Shaping a minibinder for staphylococcal ComK

The starting design is a 65-residue minibinder that sets two helices and a short strand against the competence protein ComK from Staphylococcus.

Target sequence: MIPHNSYHLLYIQTLQHSEHKTKCCFSTYDMVLPFPIKKVLIYYFEQHNQSYLQRLKLAKRLLAINKLVPLYISDQVVLFPIKHQRAPLQTYINALTIIGLTSTTNGVIITFENNIQLHVDEPYSLIYKKWQESTLLYHLVQKTMQIY

Starting binder: MVDKGILFYLKYLPPISPGVRKELIKLVKEFMTSKDKRKAKRKLNRYLKENGIGIRISLVREDDQ

The two are predicted to dock like this:
Amino acid sequence: MIPHNSYHLLYIQTLQHSEHKTKCCFSTYDMVLPFPIKKVLIYYFEQHNQSYLQRLKLAKRLLAINKLVPLYISDQVVLFPIKHQRAPLQTYINALTIIGLTSTTNGVIITFENNIQLHVDEPYSLIYKKWQESTLLYHLVQKTMQIY
Amino acid sequence: MVDKGILFYLKYLPPISPGVRKELIKLVKEFMTSKDKRKAKRKLNRYLKENGIGIRISLVREDDQ
Repeated sequence: MIPHNSYHLLYIQTLQHSEHKTKCCFSTYDMVLPFPIKKVLIYYFEQHNQSYLQRLKLAKRLLAINKLVPLYISDQVVLFPIKHQRAPLQTYINALTIIGLTSTTNGVIITFENNIQLHVDEPYSLIYKKWQESTLLYHLVQKTMQIY
Repeated sequence: MVDKGILFYLKYLPPISPGVRKELIKLVKEFMTSKDKRKAKRKLNRYLKENGIGIRISLVREDDQ
């Protein structure tokens, strides 16, 4: 059965050849926005009544990391970056929607729920590590919310 | 949490007239609820383009019709 809910965010990506535009890929549609990716991310946090800076700080503390830090946004969205924030092409991936990773000669194919695929030119070990960190972050934040 | 998507980003656009905003909200709601996603997407994208708004929508796995 194909889910009726078409609003699950899969990934957010800088549009090639235009740093001023961002592609947001959802489970049933893509949206290109006339904003750079950092603004899109901040707006997305605001949509979920969250602070980007506070969620970054929380994840750094909980995971004890300082680079490529995953971001918990909601119970359906935990985004992790695969490029340094100063890189011209940025990609943020929703770890909670990944169902598989496949190594290739030139990187990794990420398979999402609904069988959409994204190819990234990063090592498999990096993507797998970030997926694990994001899953751990999800659990740590969820446990805190359930307690209170 | 409900992801409001397109409607949420309207508030970050440069100011648009109340009439254009009202029609955009209607077209976005039609796109989100329509059984004919392809037709609703075409109407929405056409209106966005006609009004100089730099948002574009594409369907994932659009049927060949």

The binder's first helix lays Ile6, Phe8, Tyr9 and Tyr12 across a largely hydrophobic surface that includes target Met31, Leu33, Phe35 and Tyr43. From the second helix, Phe31 and Met32 meet target Tyr29. Binder Arg56 and Ser58 pair backbone to backbone with target Val32 and Asp30, while binder Ile55, Ile57 and Val60 pack alongside.

All structures and outcomes here come from computation, not from measurement. Each trial modifies the baseline, meaning the best design so far, and is compared with it.

1. Q: Does G5P leave predicted binding better or worse? A: Better. Gly5, in the binder's first helix, only grazes target Tyr29, Met31 and Gln47. Proline rests against target Phe26, and binder Tyr9 picks up target Phe35. The ring probably adds nonpolar surface and may steady the start of the helix. G5P joins the baseline.

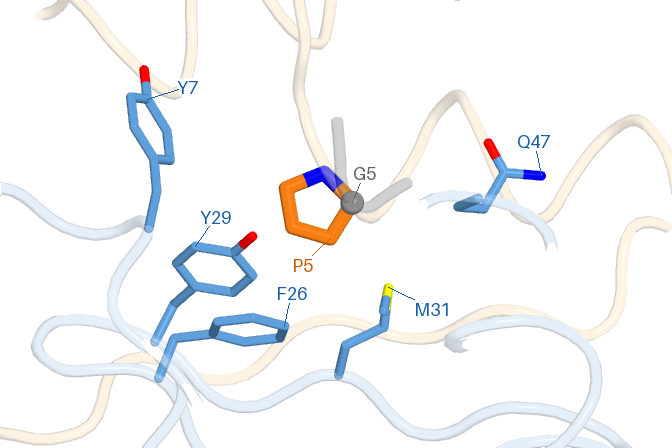
G5P near target Phe26 and Tyr29, with the old side chain gray, the new one orange and target residues blue. Here and below, any dashes link polar atoms that lie close in one sampled model; the discussion ignores those that don't recur across predictions.

2. Q: F8L/Y12F/L13A would impair recognition of the target. True? A: True, predicted recognition falls sharply. In the binder's first helix, Leu8 keeps target Tyr44 but loses Gln47. Phe12 finds more hydrophobic neighbors but lacks the hydrogen bonds tyrosine makes to target Glu46 and Gln47. In the following loop, Ala13 hardly reaches target Phe35, where leucine sits, and binder Ile6 loses its packing too. Any of these losses could contribute.

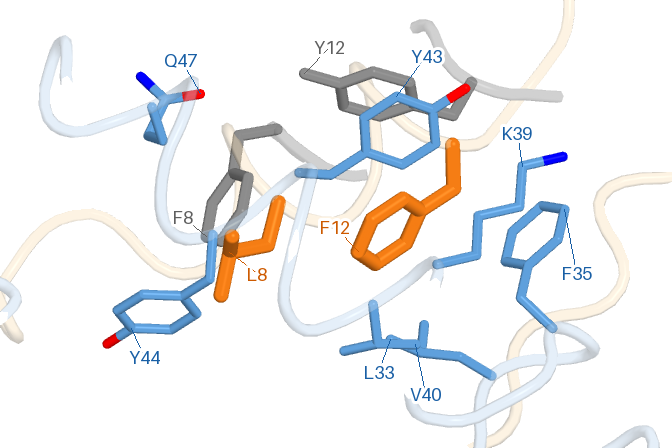
Y12F and F8L beside target Phe35, Tyr43, Tyr44 and Gln47.

3. Q: True or false: I55V would cost the binder some binding. A: True, the prediction is for weaker binding. In the loop before the binder's strand, valine meets target Met31 and Leu33 just as isoleucine does. The contacts alone do not explain the drop, though a side chain one carbon smaller may fit less snugly.

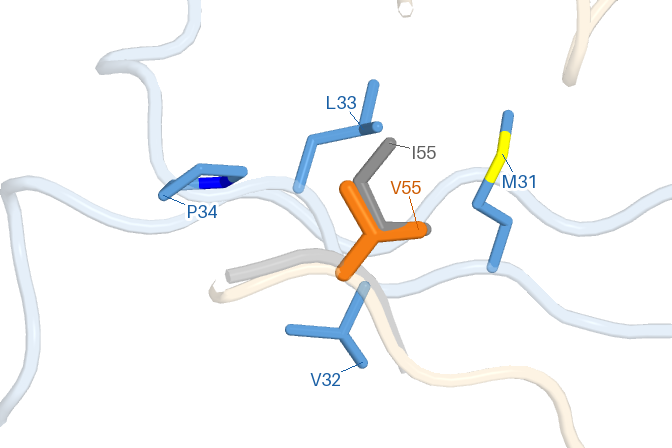
I55V beside target Met31 and Leu33.

4. Q: Does I6Y sacrifice binding strength? A: Yes, modelled strength falls. Ile6, in the first helix, lies against target Tyr29 and Met31, whereas tyrosine meets target Tyr7 instead. Binder Phe8 gains target Leu33, but binder Pro5 loses target Phe26, and binder Tyr9 loses both target Phe35 and its hydrogen bond to the Val40 backbone. The bulkier ring seems to shift the helix.

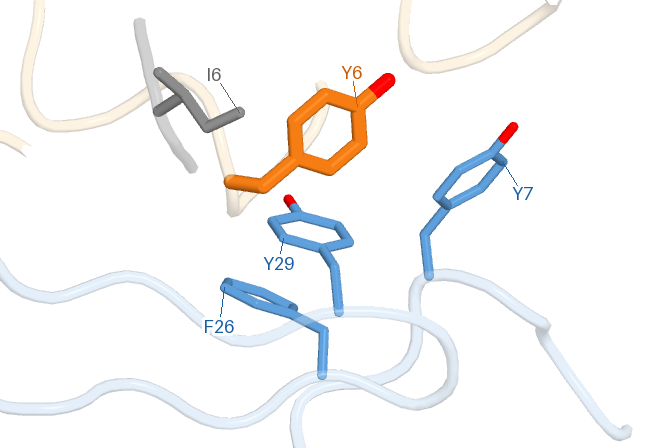
I6Y near target Tyr7, Phe26 and Tyr29, with the old binder laid onto the new pose.

5. Q: How does F8N/Y9M/R61G change affinity? A: It is predicted to lower it. In the first helix, Asn8 keeps target Gln47 but drops Tyr44. Met9 retains target Leu33 and Tyr43 but gives up Met31, Phe35 and Val40. Binder loop position 61 has no lasting contact before or after. Lost aromatic packing is a plausible cause, although no substitution is isolated.

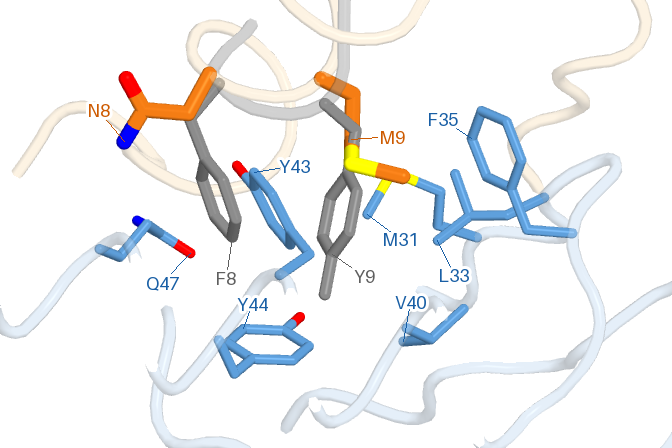
Y9M and F8N near target Leu33, Tyr43, Tyr44 and Gln47.

6. Q: Is binding better or worse with Y9L/M32W/G54Y? A: Far worse, by prediction. Binder Leu9 reaches only target Met31 and Leu33, abandoning Phe35, Val40 and Tyr43. In the second helix, Trp32 gains a backbone hydrogen bond to target Tyr7 but leaves Tyr29. Binder loop residue Tyr54 settles against target Pro34. The new contacts apparently cannot make up for the lost packing.

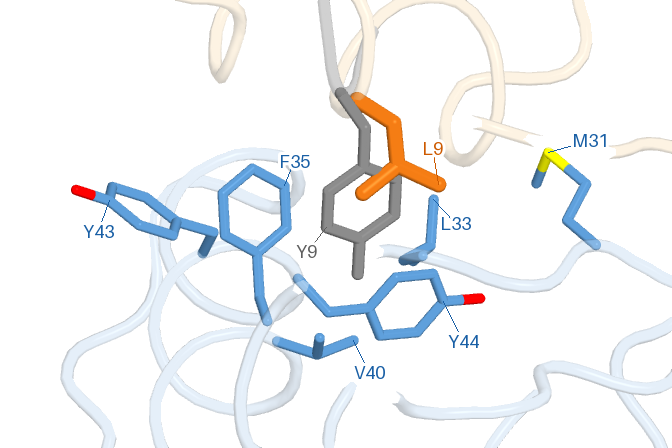
Y9L among target Met31, Leu33, Phe35 and Tyr43.

7. Q: Y9M/M32K/I55V would impair recognition. True? A: True, computed recognition is much poorer. Binder Met9 touches target Leu33, Tyr43 and Tyr44 but loses Met31, Phe35 and Val40. Charged Lys32 only brushes target Tyr7, where methionine packs against both Tyr7 and Tyr29. Binder Val55 keeps its partners but is already unfavorable alone, so several penalties may be adding up.

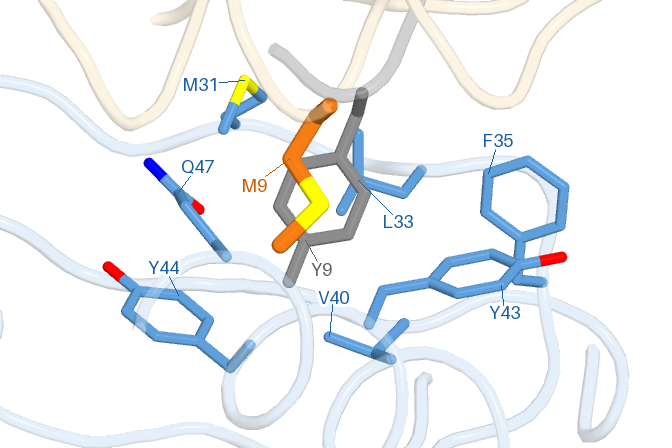
Y9M near target Leu33, Tyr43 and Tyr44.

8. Q: True or false: F31M/R56W/V60A would cost some binding. A: True, and the predicted loss is large. In the baseline, binder Phe31 meets target Tyr29, binder Arg56 pairs with target Val32, and binder Val60 covers target Thr28, Tyr29 and Ile116. The variant cannot be placed reliably, so its contacts are unknown. Thinner packing around target Tyr29 is one possible cause.

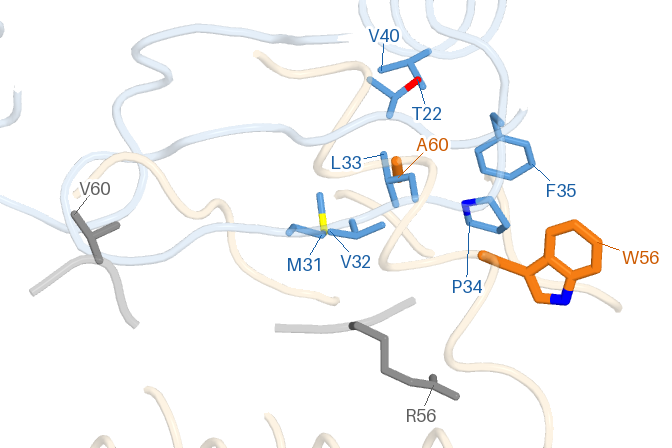
R56W and V60A near target Met31, Val32 and Leu33, with the variant laid onto the earlier design's pose.

9. Q: Does F8R/L13R/S58T sacrifice binding strength? A: Yes, expected strength drops steeply. Arginines replace binder Phe8, which lies against target Tyr44 and Gln47, and binder Leu13, which lies against target Phe35. Threonine adds a branch where the binder's strand pairs with target Asp30. No dependable binding arrangement emerges, so blaming charge at these packing sites remains a guess.

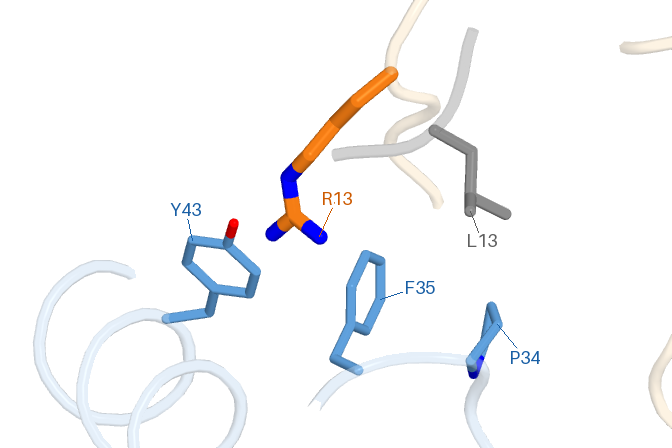
L13R near target Pro34, Phe35 and Tyr43, with the variant laid onto the earlier design's pose.

10. Q: How does P5G/F31Y/L59V change affinity? A: It greatly lowers predicted affinity. The binder loses the proline that meets target Phe26, gains a hydroxyl on the ring facing target Tyr29, and shortens a loop residue that skims target Thr28 and Tyr29. Undoing trial 1 probably contributes, but the variant's placement is too uncertain to say more.

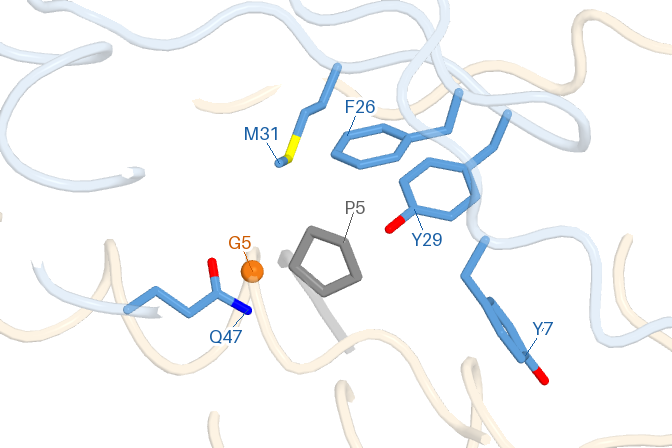
P5G near target Phe26, Tyr29 and Met31.

11. Q: Does G54P leave binding better or worse? A: Neither; modelled binding looks about equal. Gly54, in the loop before the binder's strand, makes only glancing contact with target Val32, Leu33 and Pro34. Proline sits against target Pro34, but the added contact brings no clear benefit, and the baseline keeps glycine.

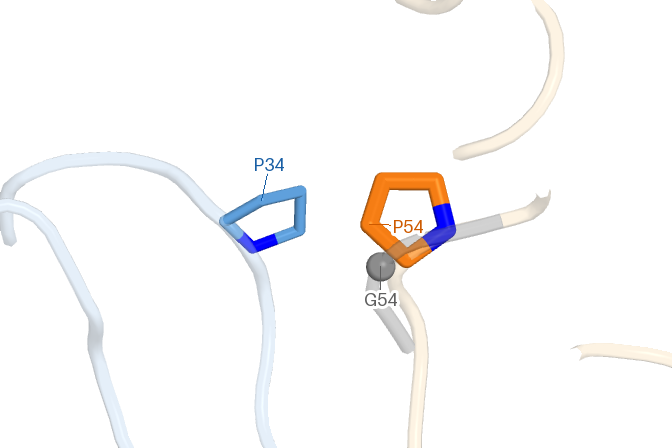
G54P beside target Pro34.

12. Q: Y9F would impair recognition. True? A: Not true; predicted recognition stays steady. Binder Phe9 loses tyrosine's hydrogen bond to the backbone of target Val40, but keeps all its packing partners and adds target Tyr44. This suggests that the ring matters more than the hydroxyl. The baseline is unchanged.

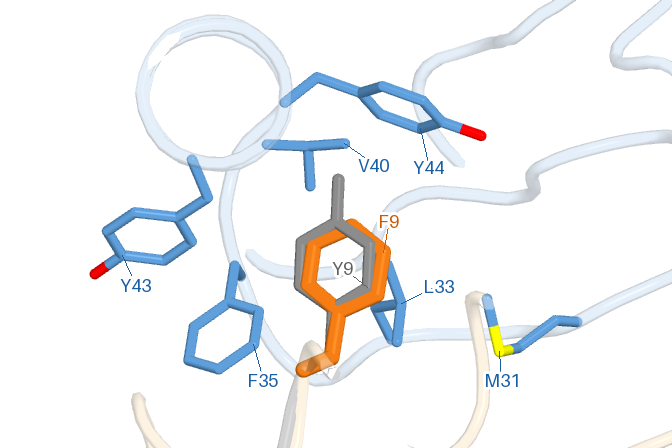
Y9F among target Phe35, Val40, Tyr43 and Tyr44.

13. Q: True or false: D64I would cost some binding. A: False; computed binding is retained at about the same level. Position 64 lies in the binder's tail, where neither aspartate nor isoleucine holds a contact with the target. That probably explains why removing a charge matters so little. The substitution is not kept.

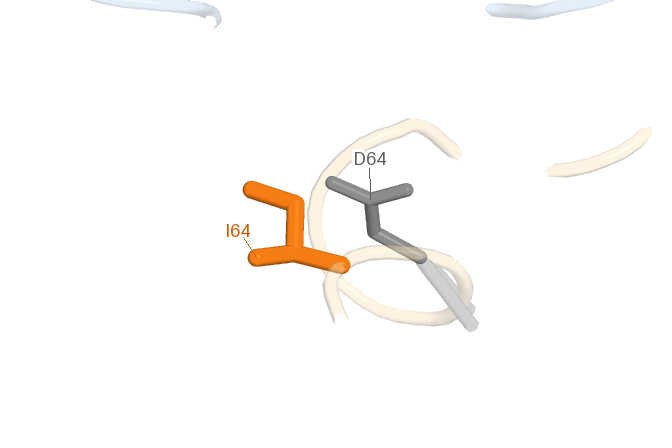
D64I, with no target residue close enough to be drawn.

14. Q: Does R56E sacrifice binding strength? A: No, predicted strength is about the same. This binder strand residue bonds to target Val32 through its backbone, which glutamate does just as arginine does. The charge reversal is likely tolerated for that reason. Arginine stays in the baseline.

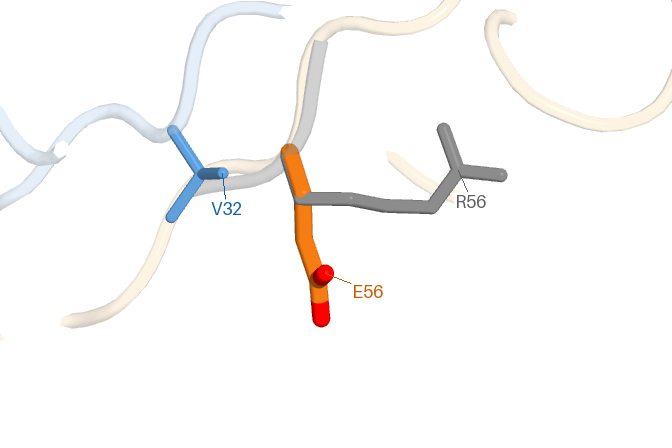
R56E opposite target Val32.

15. Q: How does Y9F/G54P/V60P change affinity? A: It is predicted to raise it. Binder Phe9 again trades its hydrogen bond for contact with target Tyr44, and binder Pro54 meets target Pro34. Binder Pro60 keeps valine's partners, target Thr28, Tyr29 and Ile116. Prolines flanking the strand may stiffen it for pairing. Y9F and G54P are each neutral alone, but V60P has no separate test, so the gain could come from it or from the combination. All three join the baseline.

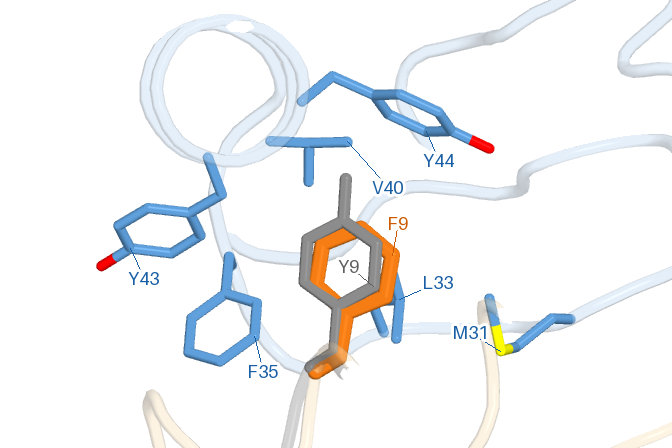
Y9F beside target Met31, Leu33, Tyr43 and Tyr44.

16. Q: Is binding better or worse with S58A? A: Neither; expected binding is about level. In the binder's strand, alanine preserves serine's backbone hydrogen bond with target Asp30, so the side-chain hydroxyl appears dispensable. The baseline retains serine.

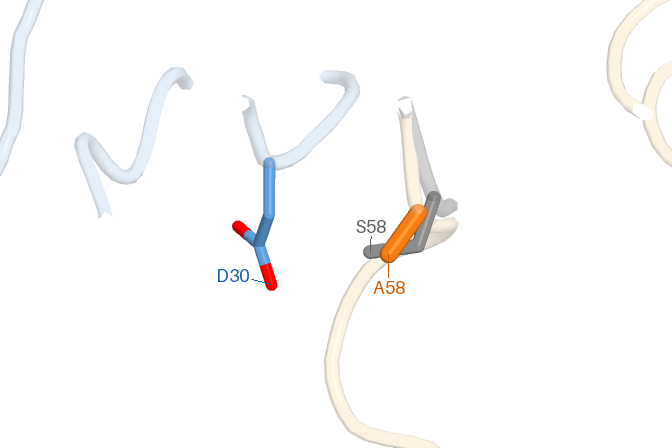
S58A opposite target Asp30.

17. Q: P5S/Y12L/L13A would impair recognition. True? A: True, modelled recognition suffers badly. Binder Ser5 still meets target Phe26. Binder Leu12 keeps target Phe35 and Tyr43 but loses the hydrogen bond to Glu46, while binder Ala13 and Phe9 both lose hold of target Phe35. New contacts from binder Asp3 and Phe8 apparently do not compensate. As in trial 2, the binder's Tyr12 and Leu13 change together, so their effects cannot be separated.

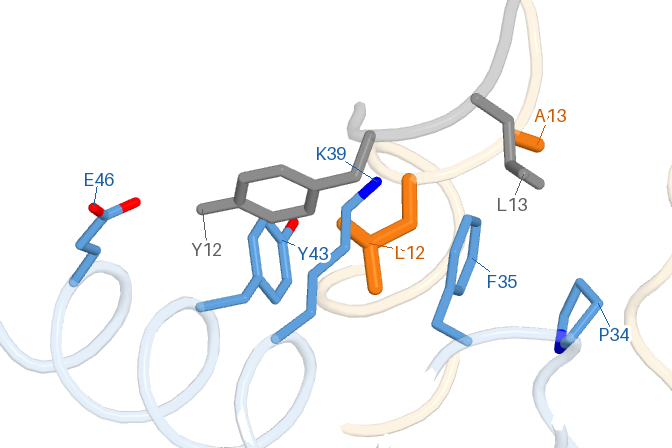
Y12L and L13A near target Phe35, Tyr43 and Glu46.

18. Q: True or false: I55L would cost some binding. A: True, binding is predicted to weaken. Leucine keeps isoleucine's contacts with target Met31 and Leu33, and binder Leu13 even gains target Pro34, so the contacts do not account for the result. Since valine also falls short, this site may prefer isoleucine's particular size and branching.

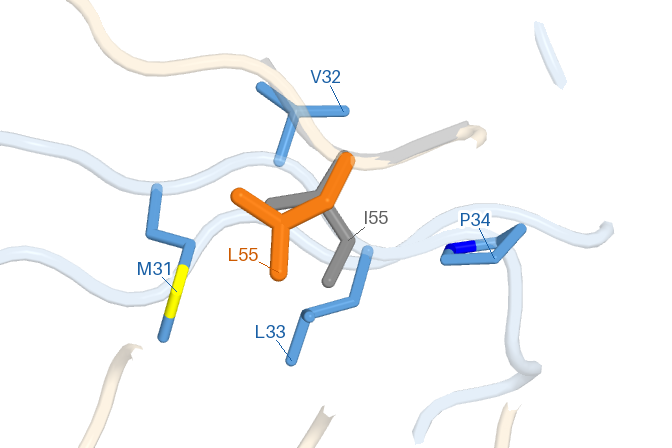
I55L beside target Met31, Leu33 and Pro34.

19. Q: Does R56I sacrifice binding strength? A: No, computed strength is essentially unchanged. The backbone hydrogen bond to target Val32 persists. Positive, negative and hydrophobic side chains all fare alike at this binder position, which suggests that the main chain does the work. The baseline stands.

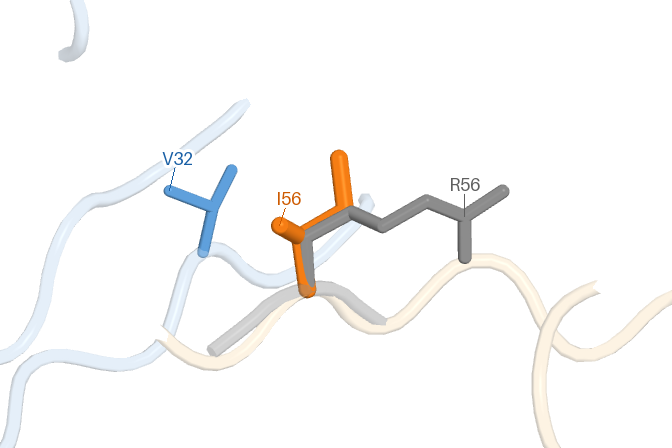
R56I opposite target Val32.

The best design is the one from trial 15, carrying G5P/Y9F/G54P/V60P. It is predicted to bind far better than the starting design, and its interface is modelled with confidence.

Final binder: MVDKPILFFLKYLPPISPGVRKELIKLVKEFMTSKDKRKAKRKLNRYLKENGIPIRISLPREDDQ

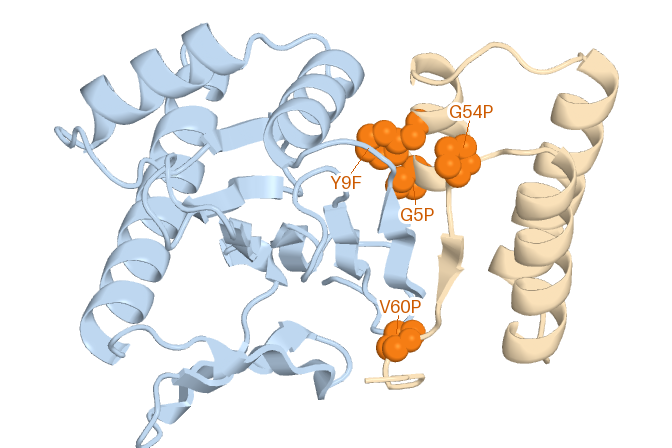
The final complex, with the target pale blue, the binder pale orange and side chains that differ from the start as orange spheres.

For this target, the predictions favor a closely fitted hydrophobic helix beside a paired strand. In the binder's first helix, they prefer proline to glycine at position 5, against target Phe26, and isoleucine to tyrosine at 6. Position 9 appears to want an aromatic ring, phenylalanine or tyrosine, spanning target Met31, Leu33, Phe35, Val40 and Tyr43. Binder Phe8, Tyr12, Leu13, Phe31 and Met32 also look worth keeping, although that evidence comes only from combined substitutions.

Along the strand, the predictions favor backbone pairing with target Asp30 and Val32, leaving side-chain freedom at binder position 56 and room for serine or alanine at 58. Binder position 55 does best as isoleucine, and prolines at 54 and 60 are favored together with Phe9. The changes to avoid are valine or leucine at 55, tyrosine at 6, and combinations that shrink the binder's main packing residues or replace them with charged ones.